# A helical minibinder on a DUF4292 domain

The binder covers a stretch of β-strands and adjoining loops on a DUF4292 domain-containing protein from a Gemmatimonadota bacterium. This surface mixes hydrophobic side chains, exposed loop backbone and a cluster of acidic residues.

Target sequence: MVMIRHWSRRTGVAALAFGMLLGVAGCGEFGVETERLRDIERNRELWERQGMESYRYAVERLCFCGLAGPVRVTVVDGAVTERIFVQSGDPVPAEQADWYPTVEGLFSILFDAAQRNAHDIEVTYDPDTGVPLDIFIDYEQNVADEELGFQVTEVPGPVT

The starting binder has 63 residues and two helices: SEEEKMQRIENILDAMESTGLYTKRTLRHLESDGDEEGIEEVKEMASATMKSQLEMIYDILNQ

Predicted structure:
């Protein structure tokens, strides 16, 4: 039972464009959503070409949180080994770990938002590495869901 | 120590700056959508957050 709401609103248009197909006719709403996914994929591929299976970077989640701040995430061989608040040096509590994704996690968030036809996706990428440096997603126009935002404050670099 | 107090205050001031930037960006989206109830909700959340941050600063200064 998986009639996903966003799928029926957006993919319905895409499915109906078969006469034109694919491609050539691509226009309107169908073309805009395809362009979003292509931009995300191009930048994800650029990031993958960096070959960084181990790296350290810092990301801040935008929220109405009293003492929020950047978190430095350490990834070794594809696995997170540490998340610490940059300003205090304290470890991030386990229940908040999902608030501070890896770079790959940022791409997963962007793909999910695009596939769900989020109302607005604003993203700025590092043109040299593909890393999403600033993300702001507004999922639903008339729902009190939280907007979701991230800022990369330290670009990925060597763990040591 | 006094150095630790000052670092804690600087961290709170940085958090207030981030709160302000997020508030401004969120309000821009809500204003463009015409979501007047969302605008008021965000103003209330931002105000409560910044008041809490100011209270944290006052508490540190009185230690």
């Amino acid at each position: 039972m998986v009639m996903i709401r966003h799928w029926s609103r957006r993919t319905g248009v895409a499915a109906l464009a078969f006469g034109m197909l694919l491609g050539v006719a691509g226009c309107g709403e169908f073309g805009v959503e395809t362009e979003r996914l292509r931009d995300i994929e191009r930048n994800r591929e650029l990031w993958e070409r960096q070959g960084m299976e181990s790296y350290r970077y810092a990301v801040e989640r935008l929220c109405f949180c009293g003492l929020a701040g950047p978190v430095r995430v350490t990834v070794v061989d594809g696995a997170v080994t540490e998340r610490i608040f940059v300003q205090s040096g304290d470890p991030v509590p386990a229940e908040q770990a999902d608030w501070y994704p890896t770079v790959e996690g940022l791409f997963s968030i962007l793909f999910d938002a695009a596939q769900r036809n989020a109302h607005d996706i604003e993203v700025t990428y590092d043109p040299d590495t593909g890393v999403p440096l600033d993300i702001f997603i507004d999922y639903e126009q008339n729902v009190a869901d939280e907007e979701l935002g991230f800022q990369v404050t330290e670009v990925p670099g060597p763990v040591t | 120590s006094e150095e630790e107090k000052m670092q804690r205050i600087e961290n709170i001031l940085d958090a207030m700056e981030s709160t302000g930037l997020y508030t401004k960006r969120t309000l821009r989206h809500l204003e463009s959508d015409g979501d007047e109830e969302g605008i008021e909700e965000v103003k209330e959340m931002a105000s409560a957050t910044m008041k809490s941050q100011l209270e944290m600063i006052y508490d540190i200064l009185n230690q």

Every structure and outcome here comes from computer prediction, with nothing measured at the bench. Mutations always refer to the binder, and each design is built on and compared with the incumbent, the best design so far.

## Helix 1 and the target's loops

The first mutation, p.Asn11Gln in helix 1, is predicted to leave the complex's stability about unchanged. Asn11 rests against target Gln87, whereas the longer glutamine reaches target Leu67 and Phe85 and hydrogen-bonds to Ser88 and the Ala68 backbone. Binder Gln53 meanwhile loses its bond to the target's Gly66 backbone, possibly offsetting these gains. The incumbent stays.

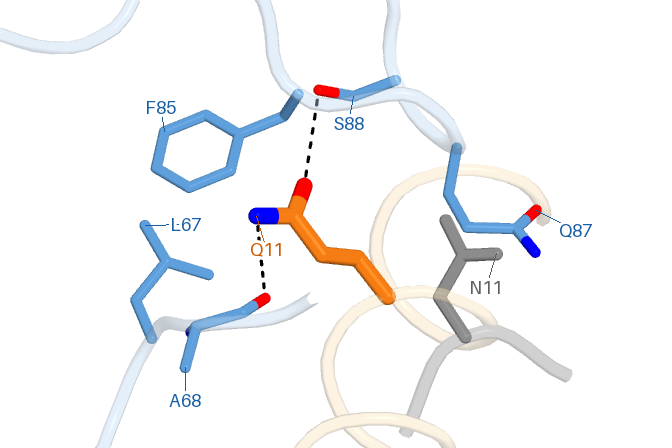
The p.Asn11Gln site near target Leu67, Ala68, Phe85, Gln87 and Ser88, with the old side chain gray, the new one orange and target residues blue. The close-ups each come from a single predicted structure, whose polar contacts are dashed; the text goes by what most predictions agree on, which may be fewer bonds.

A helical turn along, p.Ala15Ser is predicted to destabilize the complex. Ala15 only grazes target Gly66 and Ala68, and the serine design has no reliable placement on the target. The contacts do not explain why, and the alanine stays.

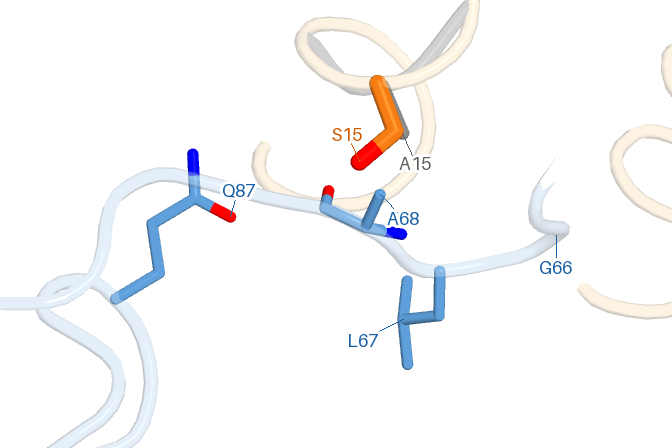
The p.Ala15Ser variant, overlaid on the earlier pose, near target Gly66, Leu67 and Ala68.

Combining p.Ile12Leu and p.His29Trp in helix 1 with p.Asp35Glu in the connecting loop is predicted to destabilize the complex. In the incumbent, Ile12 lies against target Leu67, His29 hydrogen-bonds to target Asp120 and Glu122, and Asp35 brushes target Gln141. Tryptophan may be too bulky for that polar site, but the binding mode becomes uncertain and no single mutation can be blamed.

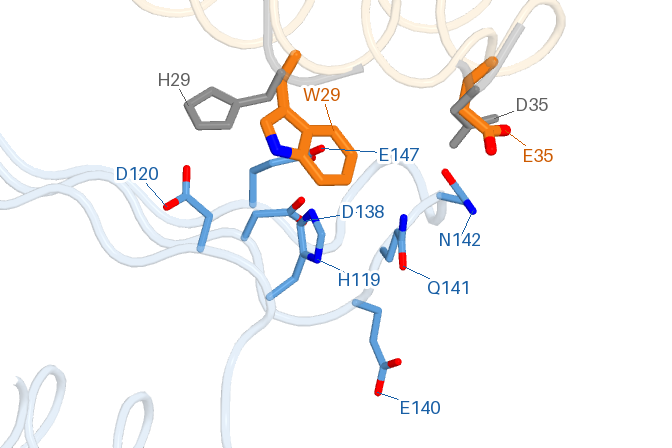
The p.His29Trp and p.Asp35Glu sites near target His119, Asp120, Asp138 and Gln141.

With p.Asn11Phe, predicted stability hardly moves. The ring leans on target Gln87 just as asparagine does, so its extra hydrophobic surface apparently finds little use. The starting design remains the incumbent.

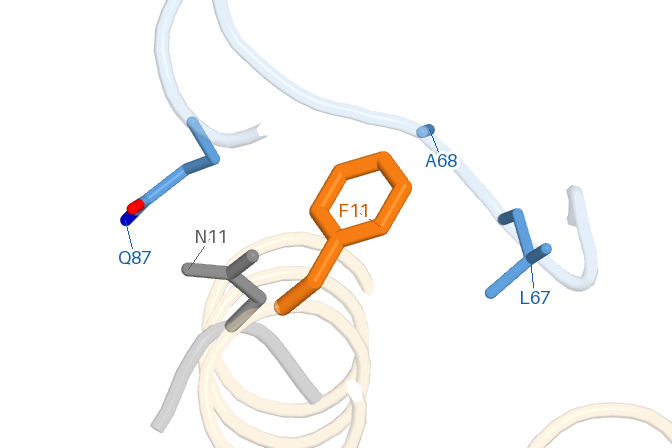
The p.Asn11Phe site with target Leu67, Ala68 and Gln87.

Together, p.Arg8Tyr, p.Glu10Leu and p.Asn11Gln in helix 1 and p.Tyr58Lys in helix 2 are predicted to stabilize the complex. Positions 8 and 10 previously had no steady partner. Now Tyr8 packs against and hydrogen-bonds to target Asp90, and Leu10 meets target Gln87. Gln11 again reaches target Leu67, Phe85 and Ser88, while position 58 stays off the interface.

Binder Ala15 also settles against target Leu67 and Ala68, although binder Asp14 and Gln53 lose hydrogen bonds. Since Gln11 alone was neutral, the gain probably needs at least one of its companions. All four mutations enter the new incumbent.

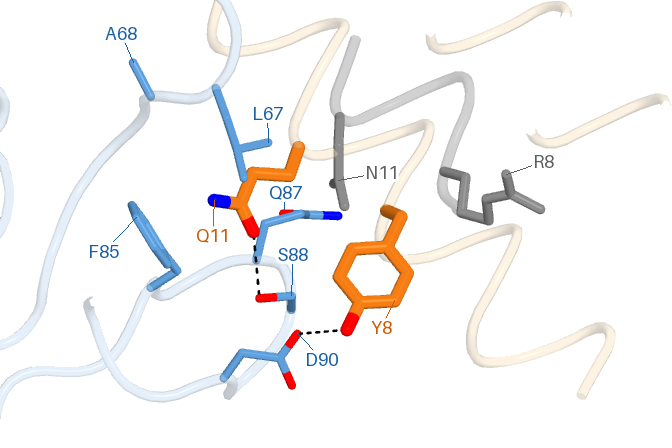
The p.Asn11Gln and p.Arg8Tyr sites beside target Leu67, Phe85, Ser88 and Asp90.

## The surface around target Phe64 and Leu67

The helix 1 combination p.Ile12Leu, p.Ala15Met and p.Tyr22Leu is predicted to destabilize the complex severely. Ile12 is only a marginal contact, but Ala15 sits against the target loop, and Tyr22 covers target Leu62, Cys63, Phe64 and Phe136 while bonding to the Glu147 backbone. No trustworthy arrangement emerges. Methionine may crowd the loop, though this design cannot separate the causes.

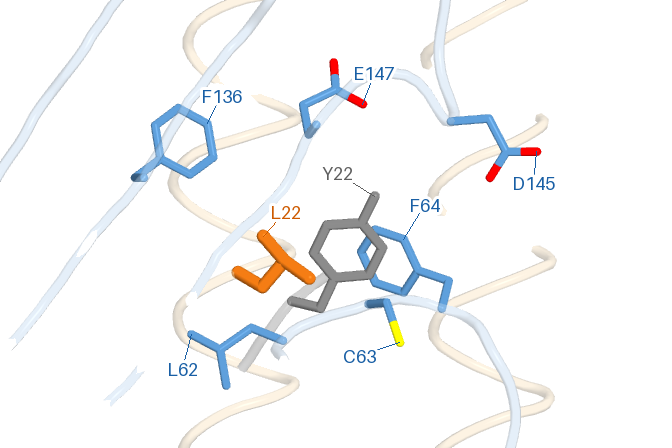
The p.Tyr22Leu site among target Leu62, Cys63, Phe64, Phe136 and Glu147.

A large destabilization is predicted when p.Thr19Ile and p.Thr23Arg in helix 1 join p.Asp35Tyr in the loop and p.Val42Phe in helix 2. Thr19 and Val42 pack against target Phe64, Thr23 skims it, and Asp35 touches target Asn142. Enlarging three neighbors of one ring could overfill the space, but the variant's placement is too uncertain to confirm that.

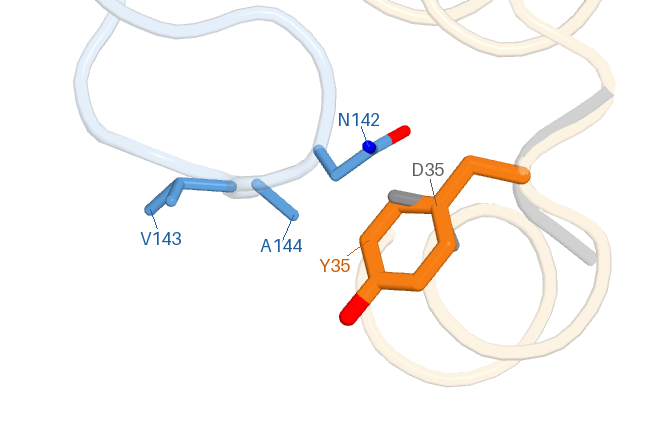
The p.Asp35Tyr site beside target Asn142, Val143 and Ala144.

In helix 2, p.Ala46Ser has essentially no predicted effect on stability. Ala46 scarcely reaches target Phe64, while serine packs against it, and binder Met56 picks up target Leu67. The hydroxyl gains no hydrogen bond to the target, which may explain the indifference. The incumbent keeps alanine.

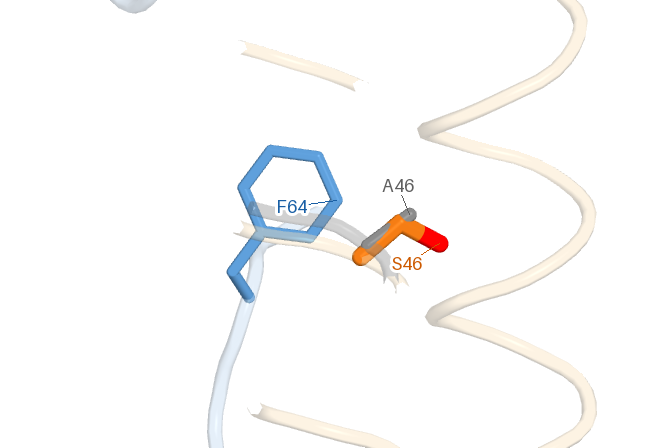
The p.Ala46Ser site next to target Phe64.

Changing helix 1 with p.Ala15Ile, p.Tyr22Leu, p.Thr23Tyr and p.His29Tyr is predicted to destabilize the complex greatly. These positions face, respectively, the target's Leu67 loop, its hydrophobic patch, the edge of Phe64, and Asp120 and Glu122. The variant cannot be placed with confidence. Branched isoleucine in alanine's snug site is one possible cause among several.

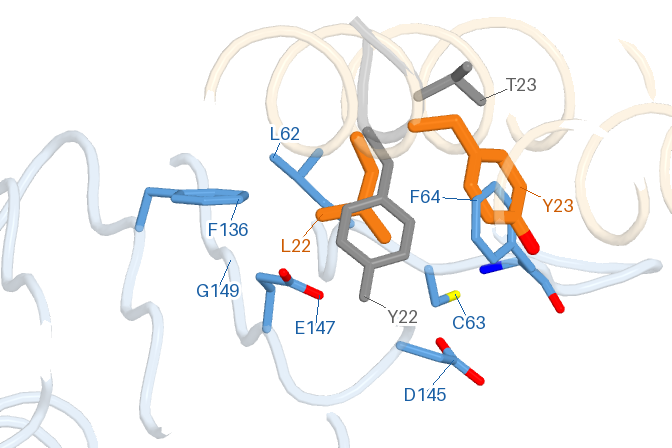
The p.Tyr22Leu and p.Thr23Tyr sites, overlaid on the earlier pose, near target Leu62, Phe64 and Phe136.

On the present incumbent, p.Ala15Ser is predicted to stabilize the complex. Serine keeps alanine's packing against target Leu67 and Ala68 and adds a hydrogen bond to the Ala68 backbone, while some contacts elsewhere come and go. The same mutation was unfavorable in the starting design, so the four mutations adopted since may position the helix where the hydroxyl finds a partner. Ser15 is carried forward.

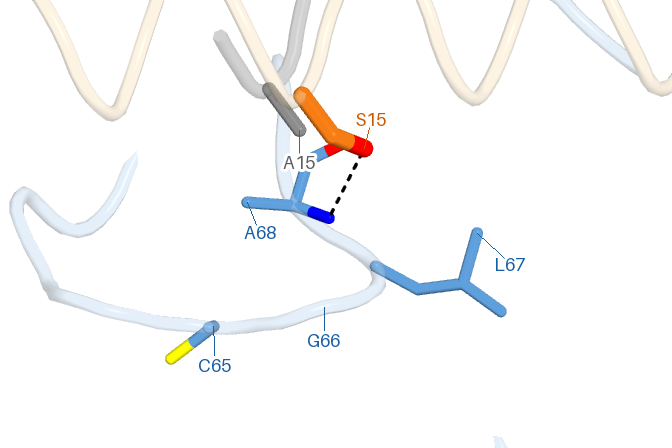
The p.Ala15Ser site against target Cys65, Gly66, Leu67 and Ala68.

At the same position, p.Ser15Lys is predicted to destabilize the complex sharply. It removes the hydroxyl that bonds to the target's Ala68 backbone, and no dependable binding mode remains. This isolated change suggests that a long, charged side chain fits poorly so close to the loop.

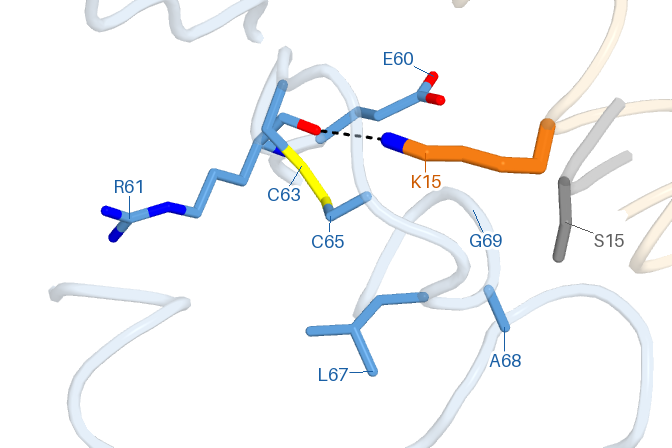
The p.Ser15Lys site near target Cys65, Leu67, Ala68 and Gly69.

The design carrying p.Ile12Gln, p.Leu21Phe and p.Tyr22Phe in helix 1 and p.Gln53Arg in helix 2 is predicted to be far less stable in complex. Ile12 and Leu21 only brush target Leu67 and Gln151, Tyr22 fills the hydrophobic patch, and Gln53 bonds to the target backbone at Cys65 and Gly66. Arginine might disrupt those bonds, but without a credible model of the complex the cause stays open.

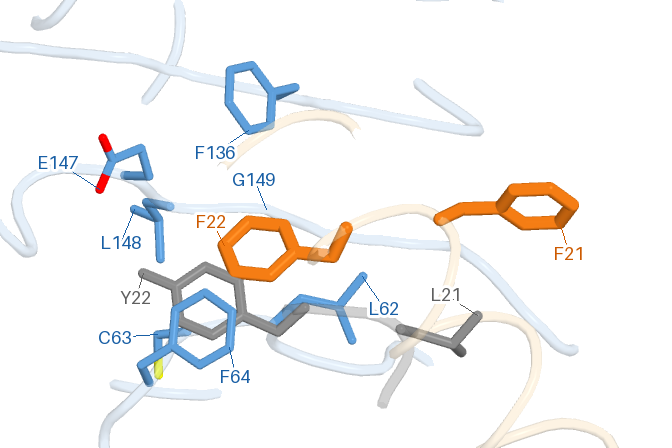
The p.Tyr22Phe and p.Leu21Phe sites near target Leu62, Phe64, Phe136 and Glu147.

Alone, p.Tyr22Leu leaves predicted stability much as it is. Leucine retains tyrosine's contacts with target Leu62, Cys63, Phe64 and Phe136, giving up Glu147, while binder Ser18 loses its bond to target Glu60. An aromatic ring thus seems dispensable, and the earlier losses involving Leu22 probably depended on the accompanying mutations or background. The incumbent is unchanged.

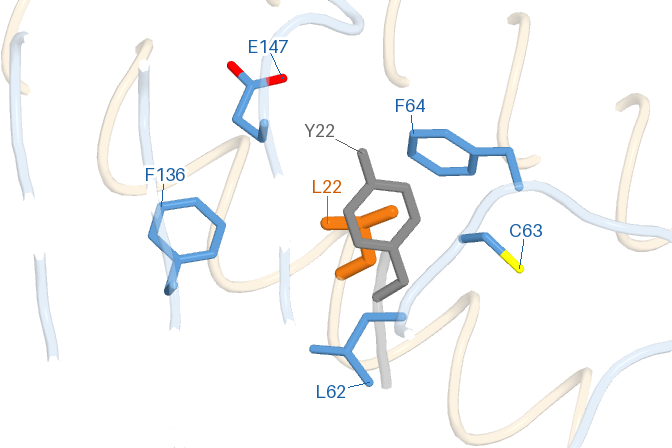
The p.Tyr22Leu site with target Leu62, Cys63, Phe64, Phe136 and Glu147.

## Helix 1 and the target's acidic strands

Three helix 1 mutations, p.Ser18Ala, p.Tyr22Leu and p.His29Asn, are together predicted to stabilize the complex strongly. Ala18 trades serine's hydrogen bond to target Glu60 for packing against Glu60 and Leu62, and Leu22 holds the hydrophobic patch. His29 packed on target Asp120, Phe136 and Asp138 and bonded to Asp138, whereas compact Asn29 bonds to both aspartates.

Because Leu22 alone costs Ser18 its bond, a nonpolar, helix-favoring alanine may suit that position better. The contributions of Ala18 and Asn29 are not separated, however. This design becomes the incumbent.

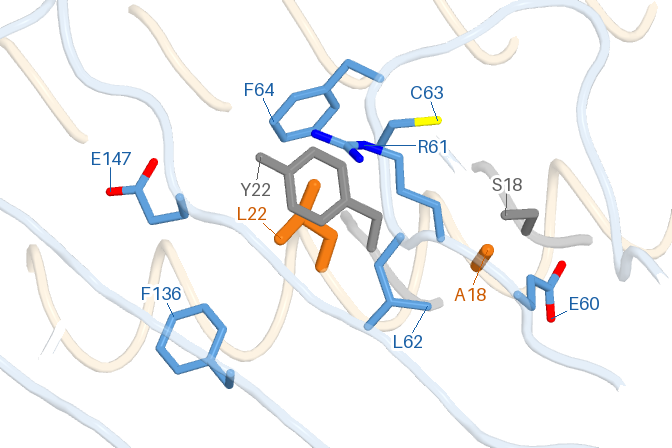
The p.Tyr22Leu and p.Ser18Ala sites beside target Glu60, Leu62, Phe64 and Phe136.

For p.Ser15Leu, p.Ala18Lys, p.Arg25Phe and p.Thr26Lys, all in helix 1, the prediction is a large destabilization. Ser15 bonds to the target backbone at Ala68 and Gly69, Ala18 nestles against target Leu62, Arg25 forms a salt bridge with target Asp134, and Thr26 touches target Glu147. The variant has no convincing placement, plausibly because it both crowds small sites and removes polar anchors.

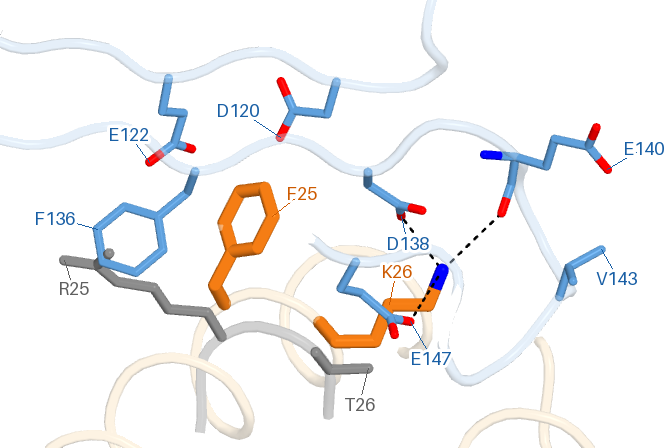
The p.Arg25Phe and p.Thr26Lys sites near target Asp120, Glu122, Phe136 and Glu147.

Elsewhere on this helix, the set p.Leu10Met, p.Ser15Leu, p.Arg25Met and p.Asp33Glu is predicted to destabilize the complex heavily. Leu10 packs on target Gln87, and Asp33 bonds to target His119 near the like-charged Asp138, a charge that glutamate preserves. The binding mode is again unresolved. Losing the Ser15 hydroxyl and Arg25 charge is a plausible cause shared with the previous design, though neither loss is isolated here.

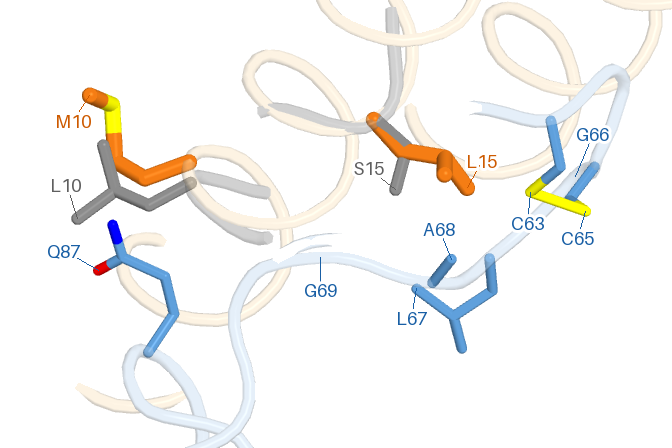
The p.Ser15Leu and p.Leu10Met sites, overlaid on the earlier pose, near target Leu67, Ala68, Gly69 and Gln87.

## The whole interface

The best design carries p.Arg8Tyr, p.Glu10Leu, p.Asn11Gln, p.Ala15Ser, p.Ser18Ala, p.Tyr22Leu, p.His29Asn and p.Tyr58Lys. Its interface is confidently modelled, and its complex is predicted to be far more stable than the starting one.

Its sequence: SEEEKMQYILQILDSMEATGLLTKRTLRNLESDGDEEGIEEVKEMASATMKSQLEMIKDILNQ

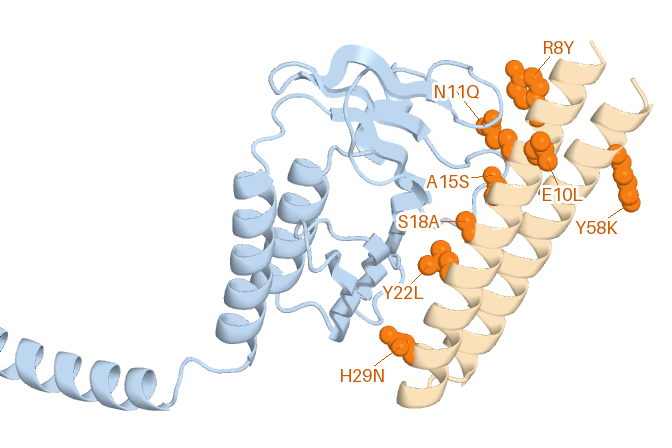
The whole final complex, with the target pale blue, the binder pale orange and side chains that differ from the start as orange spheres.

The predictions favor a binder whose first helix matches three kinds of surface. Along the target's loops, binder Tyr8, Leu10 and Gln11, adopted as a group, supply packing and hydrogen bonds. With them in place, position 15 does best as a small serine that bonds to the backbone. Over target Leu62 and Phe64, the favored design pairs a small Ala18 with a hydrophobic residue at 22, where leucine suffices. On the acidic strands, it uses positive Arg25 and Arg28 and a compact hydrogen-bond donor, Asn29. Helix 2 supports this with binder Met45 and Thr49 against target Phe64, and binder Gln53 and Met56 along the same loop.

The clearest thing to avoid is a long side chain at binder position 15. More tentatively, since the evidence comes from combined mutations, the predictions disfavor crowding target Phe64, placing a larger aromatic ring at binder position 29 and removing the charge of binder Arg25.